# Substitutions in a minibinder against a YdhG-like domain-containing protein

The target was a YdhG-like domain-containing protein from Hyphomonadaceae.

Target sequence: MPLPKAVAGYFDKLEGPMKAVAIRLSEAVYERGPHLKATYAWGQPCWIGNERVVSIMAHARHCNLQLWSGARMAEQYFGRIEGSGKMLRHVKVRSPDEIDDELIDIIDRAIQLDQDAPVRVR

Starting binder sequence: LRLLPQAEAEAVFRRLAAASFERFNAEYGPRPPHLSRREYREIAERFLDNLADFLLRVARRRYEEPGNLEPLRAVIREIRARRLREVMSR

A model of the two together, with the target as the first chain:
Amino acid sequence: MPLPKAVAGYFDKLEGPMKAVAIRLSEAVYERGPHLKATYAWGQPCWIGNERVVSIMAHARHCNLQLWSGARMAEQYFGRIEGSGKMLRHVKVRSPDEIDDELIDIIDRAIQLDQDAPVRVR
Amino acid sequence: LRLLPQAEAEAVFRRLAAASFERFNAEYGPRPPHLSRREYREIAERFLDNLADFLLRVARRRYEEPGNLEPLRAVIREIRARRLREVMSR
Repeated sequence: MPLPKAVAGYFDKLEGPMKAVAIRLSEAVYERGPHLKATYAWGQPCWIGNERVVSIMAHARHCNLQLWSGARMAEQYFGRIEGSGKMLRHVKVRSPDEIDDELIDIIDRAIQLDQDAPVRVR
Repeated sequence: LRLLPQAEAEAVFRRLAAASFERFNAEYGPRPPHLSRREYREIAERFLDNLADFLLRVARRRYEEPGNLEPLRAVIREIRARRLREVMSR
């Protein structure tokens, strides 16, 4: 997967089991939204369409798929999307197996929201 | 991203439905005391309609015969009906 150097550097510096999860998440994002531009912003890889769509943050025991339109999606996925922000929400991913049909649907929905009603710039 | 024959797609649907229903039950397993039975049914029906829509999107992405979705729609309707009966029986 072709990533800009700053983004690739984020993944390269990761250690431990969440490195593989983070890389698999980035691959899933690319597979669903190859038109998205990967960039490094806010200390994390971020994928931009018309506006911000998703980001990935690796933590010690899980990765977050950050959803910049997450508040508008959360009800549809009944507890899978977590957090309390006005717009930004996240899905915790702990293993490659959790990159399942539901997570793919979440990524697709996030991309669709960016096409239909991009996140307002602040 | 492999396309699935009907039996495998049905198994995927049942697994996804079970996972979603487990999360629904974590909040709404027993009817909350502040909700009437009618309000509880409305919440359950909204959840199940969203689940059915989700399963149909999975069907369109994963089923080997995307021009013939009716067998999978029938499974989705069965899952919805069964889960609604389960919710309303407790």

All structures and outcomes described here were predicted by computation, and none was measured in an experiment.

Step 1. Glu42Arg reversed a charge in the binder's second helix, where the glutamate had made no consistent contact with the target. The variant ranked higher than the starting design and became the baseline. Arg42 found no lasting partner either, so direct contacts did not explain the gain. The binding site was rich in acidic residues, and a more positive binder may have suited it through longer-range electrostatics.

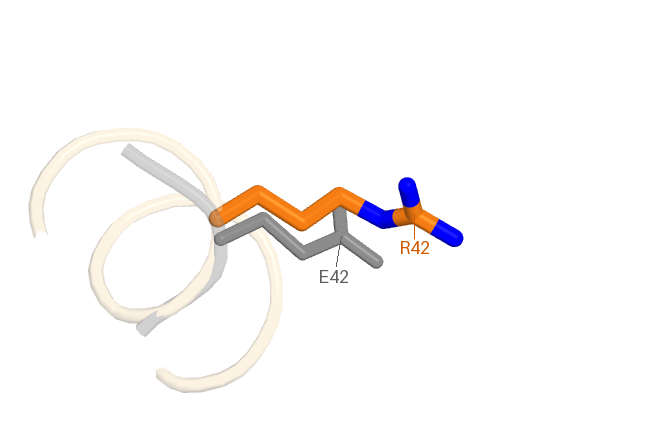
Glu42Arg, with the old side chain in gray and the new one in orange; target residues, blue in the close-ups, are too distant to appear here. The close-ups each come from a single predicted structure, whose polar contacts are dashed; the text follows the consensus of the predictions, so the two can differ.

Step 2. Gln6Glu put a negative charge in the binder's first helix, replacing an amide that had no regular partner on the target. Predicted affinity fell, and Gln6 was kept. Glu6 also stayed out of the interface, although binder Leu1 now rested against target Asp101 and binder Arg61 gained a salt bridge to target Asp105. These added contacts did not account for the decline, which may instead have reflected the cost of extra negative charge on a binder facing an acidic site.

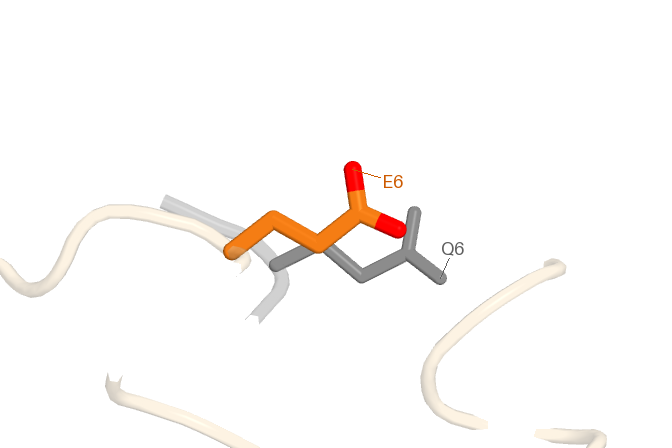
Gln6Glu, with no target residue near enough to be drawn.

Step 3. Arg23Ala shortened a first-helix side chain that had formed a salt bridge with target Glu102, hydrogen-bonded to the backbone of target Phe78 and lain against the adjoining Gly79 and Arg80. The substitution was predicted to be severely damaging and was discarded. The variant could not be placed on the target with confidence. A methyl group offers neither charge nor hydrogen bonds, so the binder had probably lost an anchor to both a loop and a helix of the target.

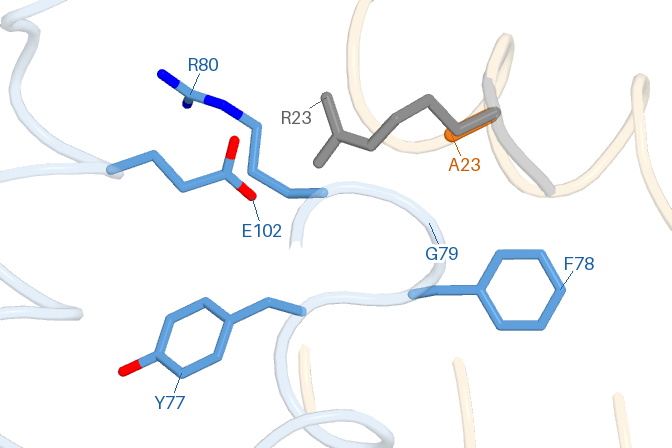
Arg23Ala overlaid on the baseline pose, with target Tyr77, Phe78, Gly79, Arg80 and Glu102.

Step 4. Arg23Lys placed a different positive group at the same binder position, where arginine had linked target Glu102 with the Phe78 loop. This variant ranked far lower than the baseline, so Arg23 stayed. Again no reliable binding arrangement emerged. Taken with the alanine result, this suggested that charge alone was insufficient: arginine's flat guanidinium group reaches farther than lysine's amine and can share hydrogen bonds among more widely spaced partners.

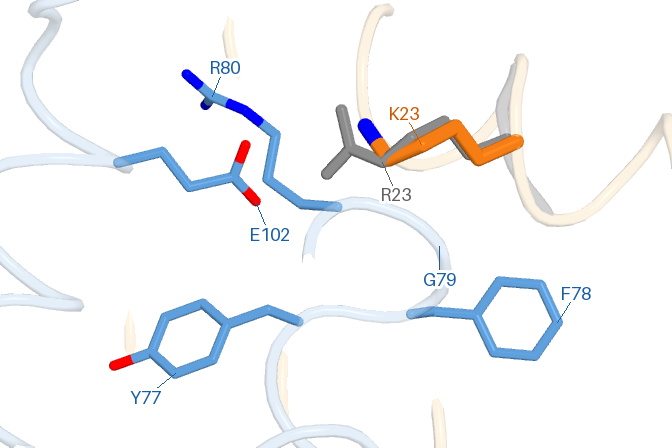
Arg23Lys overlaid on the baseline pose, beside target residues Tyr77 to Arg80 and Glu102.

Step 5. Arg46Lys altered a residue in the binder's second helix that had lain against target Glu75 and formed a salt bridge with it. The change was predicted to be deleterious and was not carried forward. Lys46 preserved both interactions, while binder Arg62 lost its packing against target Asp101. That distant loss, or a less favorable geometry of the ion pair, may have been responsible.

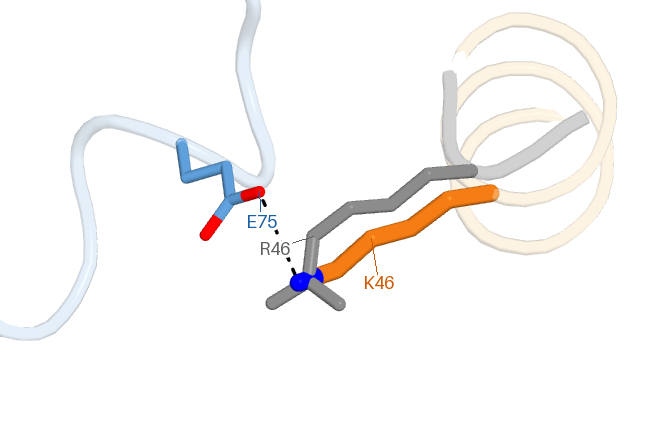
Arg46Lys next to target Glu75.

Step 6. Arg61His replaced a second-helix arginine with several target partners. It had formed salt bridges with Asp101 and Asp108, hydrogen-bonded to the Asp101 backbone and leaned on Ile104, while sitting near the like charge of Arg32. Predicted affinity dropped, leaving the baseline unchanged. His61 only grazed target Arg32, Ile104 and Asp108, although binder Arg23 gained a hydrogen bond to the backbone of target Tyr77. Histidine is shorter and mostly uncharged, and losing the bonds to the aspartates probably outweighed any relief from repulsion.

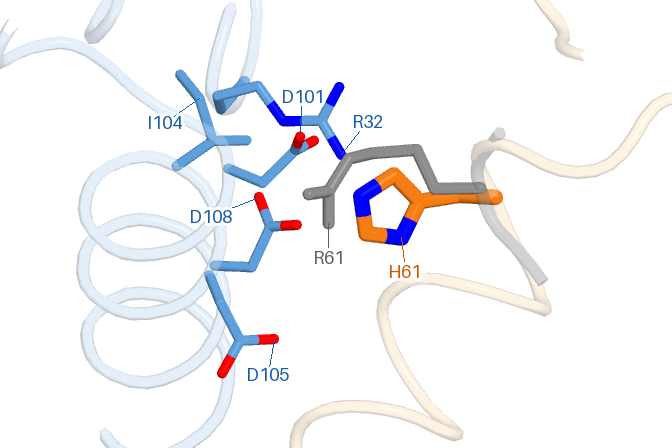
Arg61His among target Arg32, Asp101, Ile104, Asp105 and Asp108.

Step 7. Arg57Val introduced a small, branched hydrophobic residue into the binder's second helix, where arginine had packed against target Asp105 and paired with its charge. The variant ranked much lower and was set aside. Its position on the target was too uncertain for contacts to be assigned. Loss of the long, charged side chain was a likely cause, and valine's modest helix-forming tendency may have added to the cost.

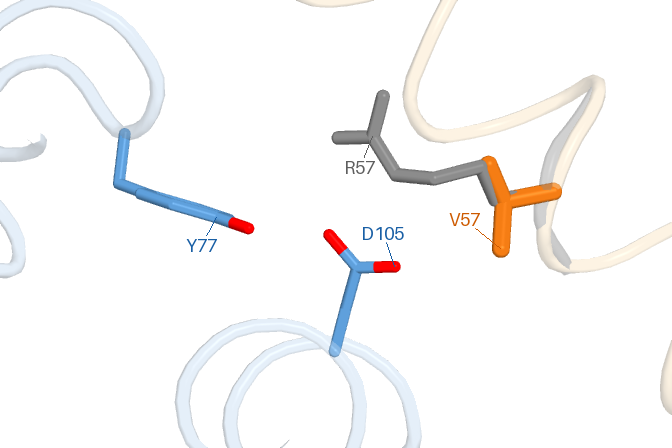
Arg57Val overlaid on the baseline pose, with target Tyr77 and Asp105.

Step 8. Leu1Met changed the loop residue at the binder's amino terminus, which had only brushed target Asp101. Predicted affinity rose, and Met1 joined Arg42 in the baseline. The methionine made glancing contact with target Asp101 and Ile104, and binder Arg23 gained a hydrogen bond to the backbone of target Tyr77. A flexible, unbranched side chain may have fitted the edge of the site more easily, but such light contacts offered only a partial explanation.

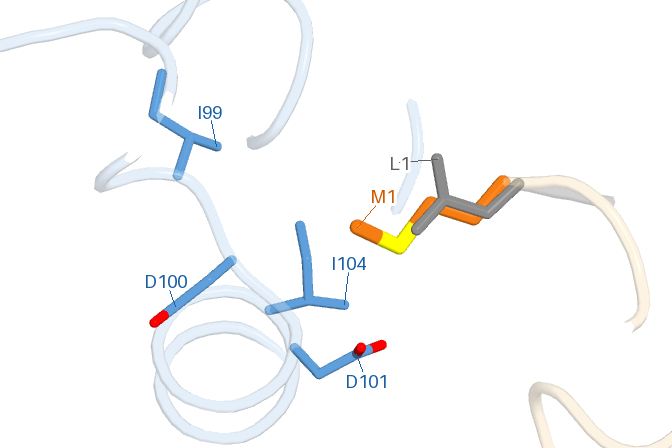
Leu1Met near target Ile99, Asp100, Asp101 and Ile104.

Step 9. Glu27Lys reversed the charge of a first-helix residue that had rested against target Phe78. The substitution was predicted to be neutral, and the baseline retained Glu27. Lys27 packed against the same phenylalanine. Both side chains have methylene groups that can lie against an aromatic ring, so the charge at the tip probably mattered little to this contact.

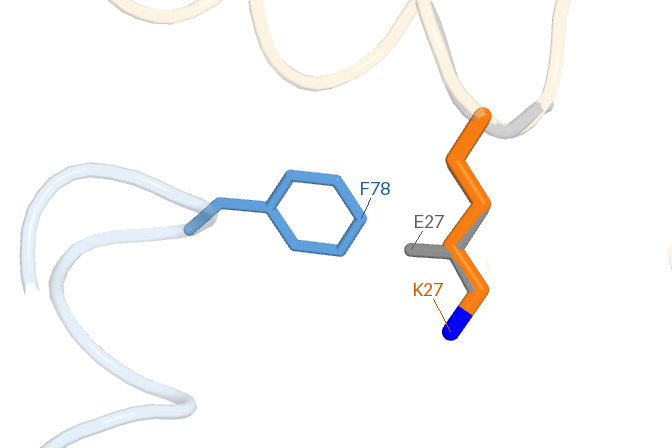
Glu27Lys beside target Phe78.

Step 10. Arg57Lys exchanged one basic residue for another. In the current baseline, binder Arg57 had formed a salt bridge with target Asp105 and packed against both that residue and target Arg109, despite the latter's positive charge. Predicted affinity fell sharply, and the arginine was retained. Lys57 still paired with Asp105, but the packing was gone and the binder shifted on the target. Since valine had also fared poorly, this position appeared to depend on arginine's reach and broad contact surface as well as its charge.

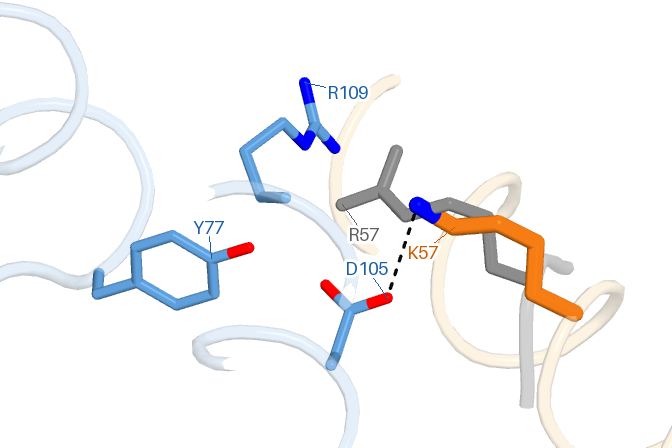
Arg57Lys with target Tyr77, Asp105 and Arg109.

Step 11. His34Arg added a positive charge in a binder loop, where histidine had made no persistent contact with the target. The variant ranked about level with the baseline and was not adopted. Arg34 likewise had no steady partner. Together with Glu27Lys, this suggested that any benefit from making the binder more positive depended on where the charge was placed.

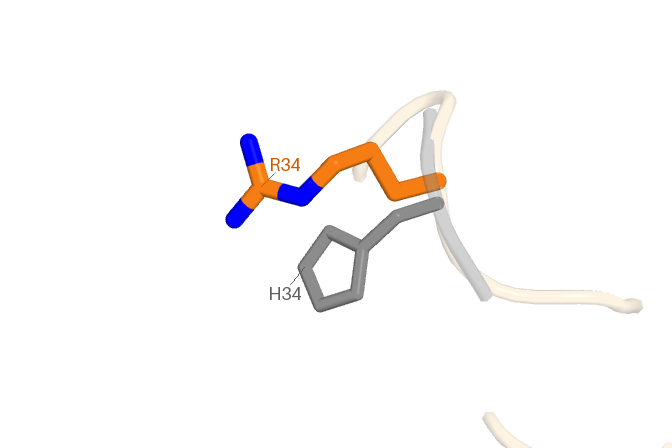
His34Arg, with no target residue close enough to be shown.

Step 12. Arg46Glu reversed the charge of the binder residue that had formed a salt bridge with target Glu75. It was predicted to be damaging, and Arg46 remained. Glu46 sat close to Glu75, so an attractive pair had become a repulsive one, which probably explained the decline. The earlier loss with lysine implied that the shape of the positive group counted here too.

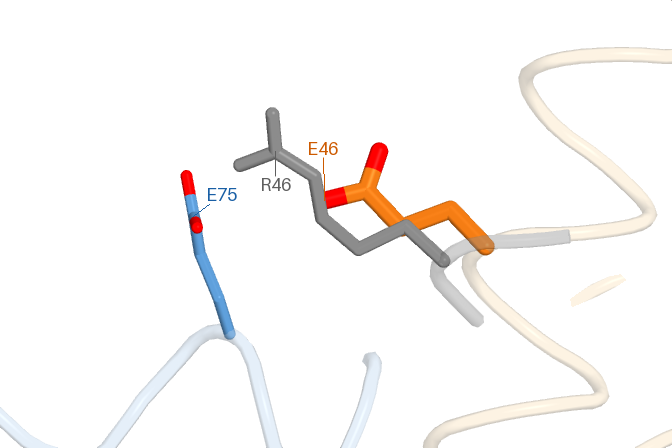
Arg46Glu next to target Glu75.

Step 13. Phe47Ser put a small polar residue in the binder's second helix, in place of a ring that had packed against target Phe78. The substitution was predicted to be strongly deleterious and was dropped. No dependable model of the complex was obtained. Serine could hardly have covered the target's ring as phenylalanine had, so an important hydrophobic contact was probably lost, perhaps along with some of the binder's own packing.

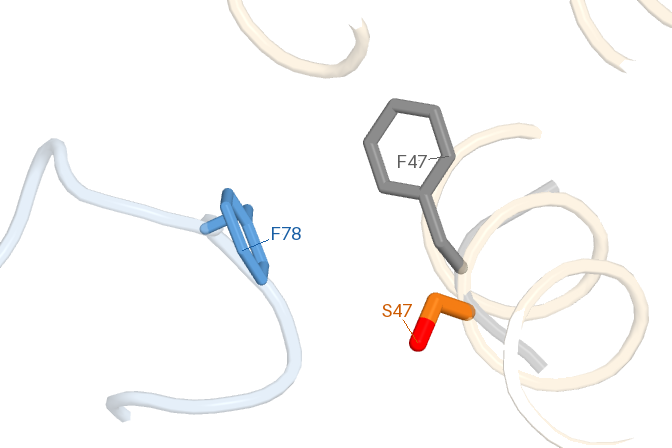
Phe47Ser overlaid on the baseline pose, with target Phe78.

Step 14. Arg62Phe placed an aromatic ring in the binder's second helix, where arginine had lain against target Asp101 and formed a salt bridge with it. The variant ranked far below the baseline, which stayed as it was. The prediction did not settle on a trustworthy bound position. A nonpolar ring cannot replace a salt bridge, and it may have shielded the aspartate from water without offering a compensating charge.

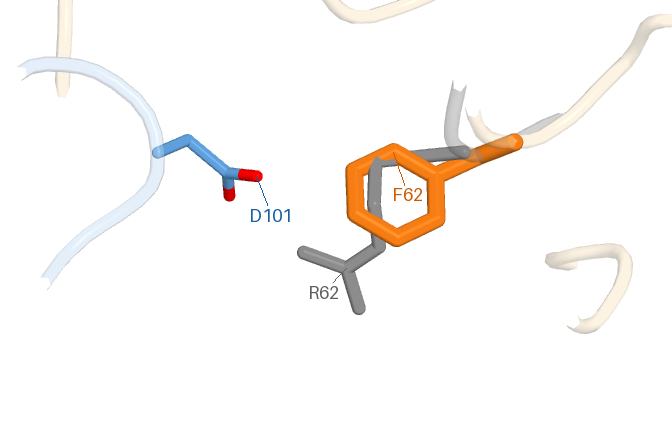
Arg62Phe overlaid on the baseline pose, with target Asp101.

Step 15. Leu16Asp replaced a hydrophobic first-helix residue that had also packed against target Asp101. Predicted affinity fell steeply, so Leu16 was kept. The binder's placement became uncertain, leaving no new contacts to interpret. In the baseline arrangement, Asp16 would have brought a negative charge close to Asp101 while removing leucine's packing surface, and either effect could have contributed.

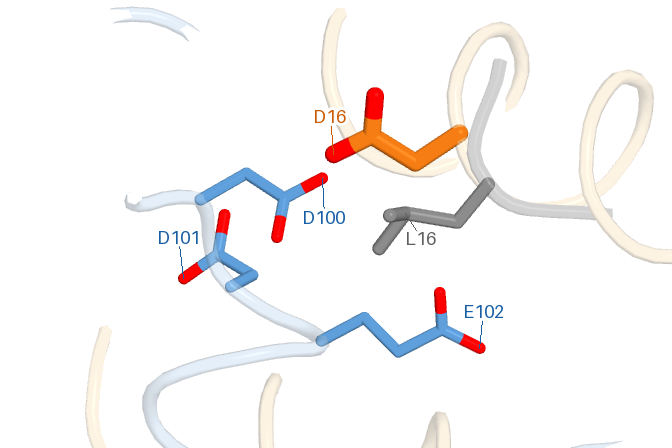
Leu16Asp overlaid on the baseline pose, near target Asp100, Asp101 and Glu102.

Step 16. Arg61Asp reversed the charge of a binder residue that had sat near target Arg32, packed against target Ile104 and held target Asp101 through a salt bridge and a backbone hydrogen bond. The change was predicted to be highly damaging and was not retained. Asp61 formed a salt bridge with Arg32, but the contacts with Asp101 and Ile104 disappeared, and binder Arg62 stopped packing against Asp101. As with histidine, the interactions given up seemed to be worth more than escaping the repulsion from Arg32. Aspartate's negative charge among the target's acidic residues may have made this the larger loss.

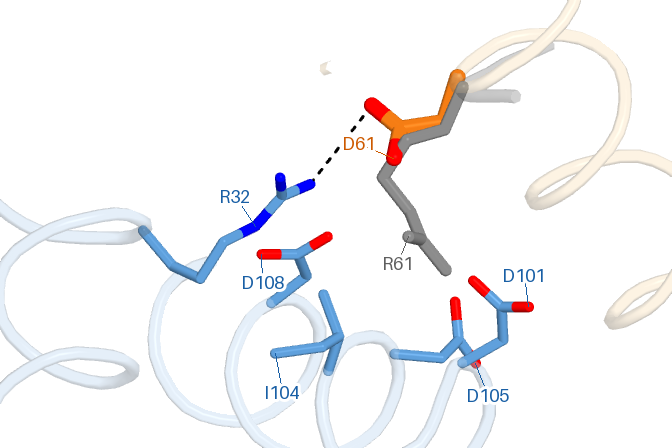
Arg61Asp among target Arg32, Asp101, Ile104, Asp105 and Asp108.

The best design overall carried Leu1Met and Glu42Arg. It ranked far higher than the starting design, and its interface was predicted with confidence.

Final binder sequence: MRLLPQAEAEAVFRRLAAASFERFNAEYGPRPPHLSRREYRRIAERFLDNLADFLLRVARRRYEEPGNLEPLRAVIREIRARRLREVMSR

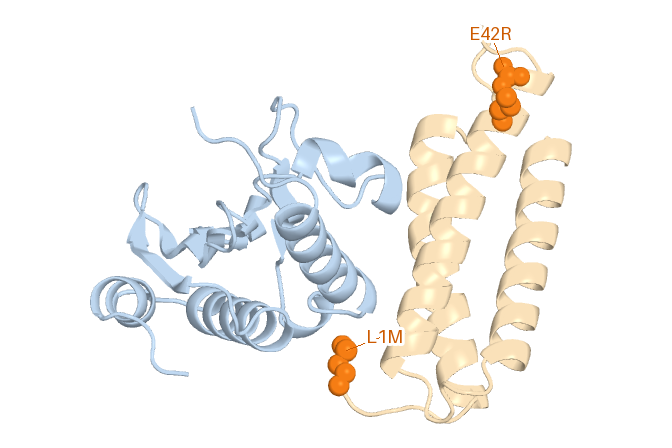
The whole final complex, with the target in pale blue, the binder in pale orange and the side chains changed by Leu1Met and Glu42Arg as orange spheres.

Against this target, the predictions favored a binder that met the acidic side chains with arginines. Binder Arg23 paired with target Glu102 and hydrogen-bonded to the backbone of target Tyr77 and Phe78. Binder Arg57 engaged target Asp105, binder Arg61 and Arg62 converged on target Asp101, and binder Arg46 paired with target Glu75. Every replacement tried at these positions ranked lower. Even lysine was costly, severely so at positions 23 and 57 and less so at 46.

The predictions also favored hydrophobic side chains at binder positions 47 and 16, with phenylalanine against target Phe78 and leucine against target Asp101. Binder Phe24, Glu27 and Tyr28 also surrounded Phe78, and lysine was tolerated at position 27. Elsewhere, binder Asn50 lay against target Gln76, binder Val58 against target Asp101, and binder Phe54 across target Asp101, Glu102 and Asp105. Positions 24, 28, 50, 54 and 58 were never varied, so their preferences remained unknown.

The changes to avoid, according to the predictions, were replacing the interface arginines, trading hydrophobic packing for small polar groups, and adding acidic residues, especially opposite the target's own. The favored substitutions left the central contacts in place and lay at or beyond the rim of the interface: methionine at binder position 1 and arginine at position 42.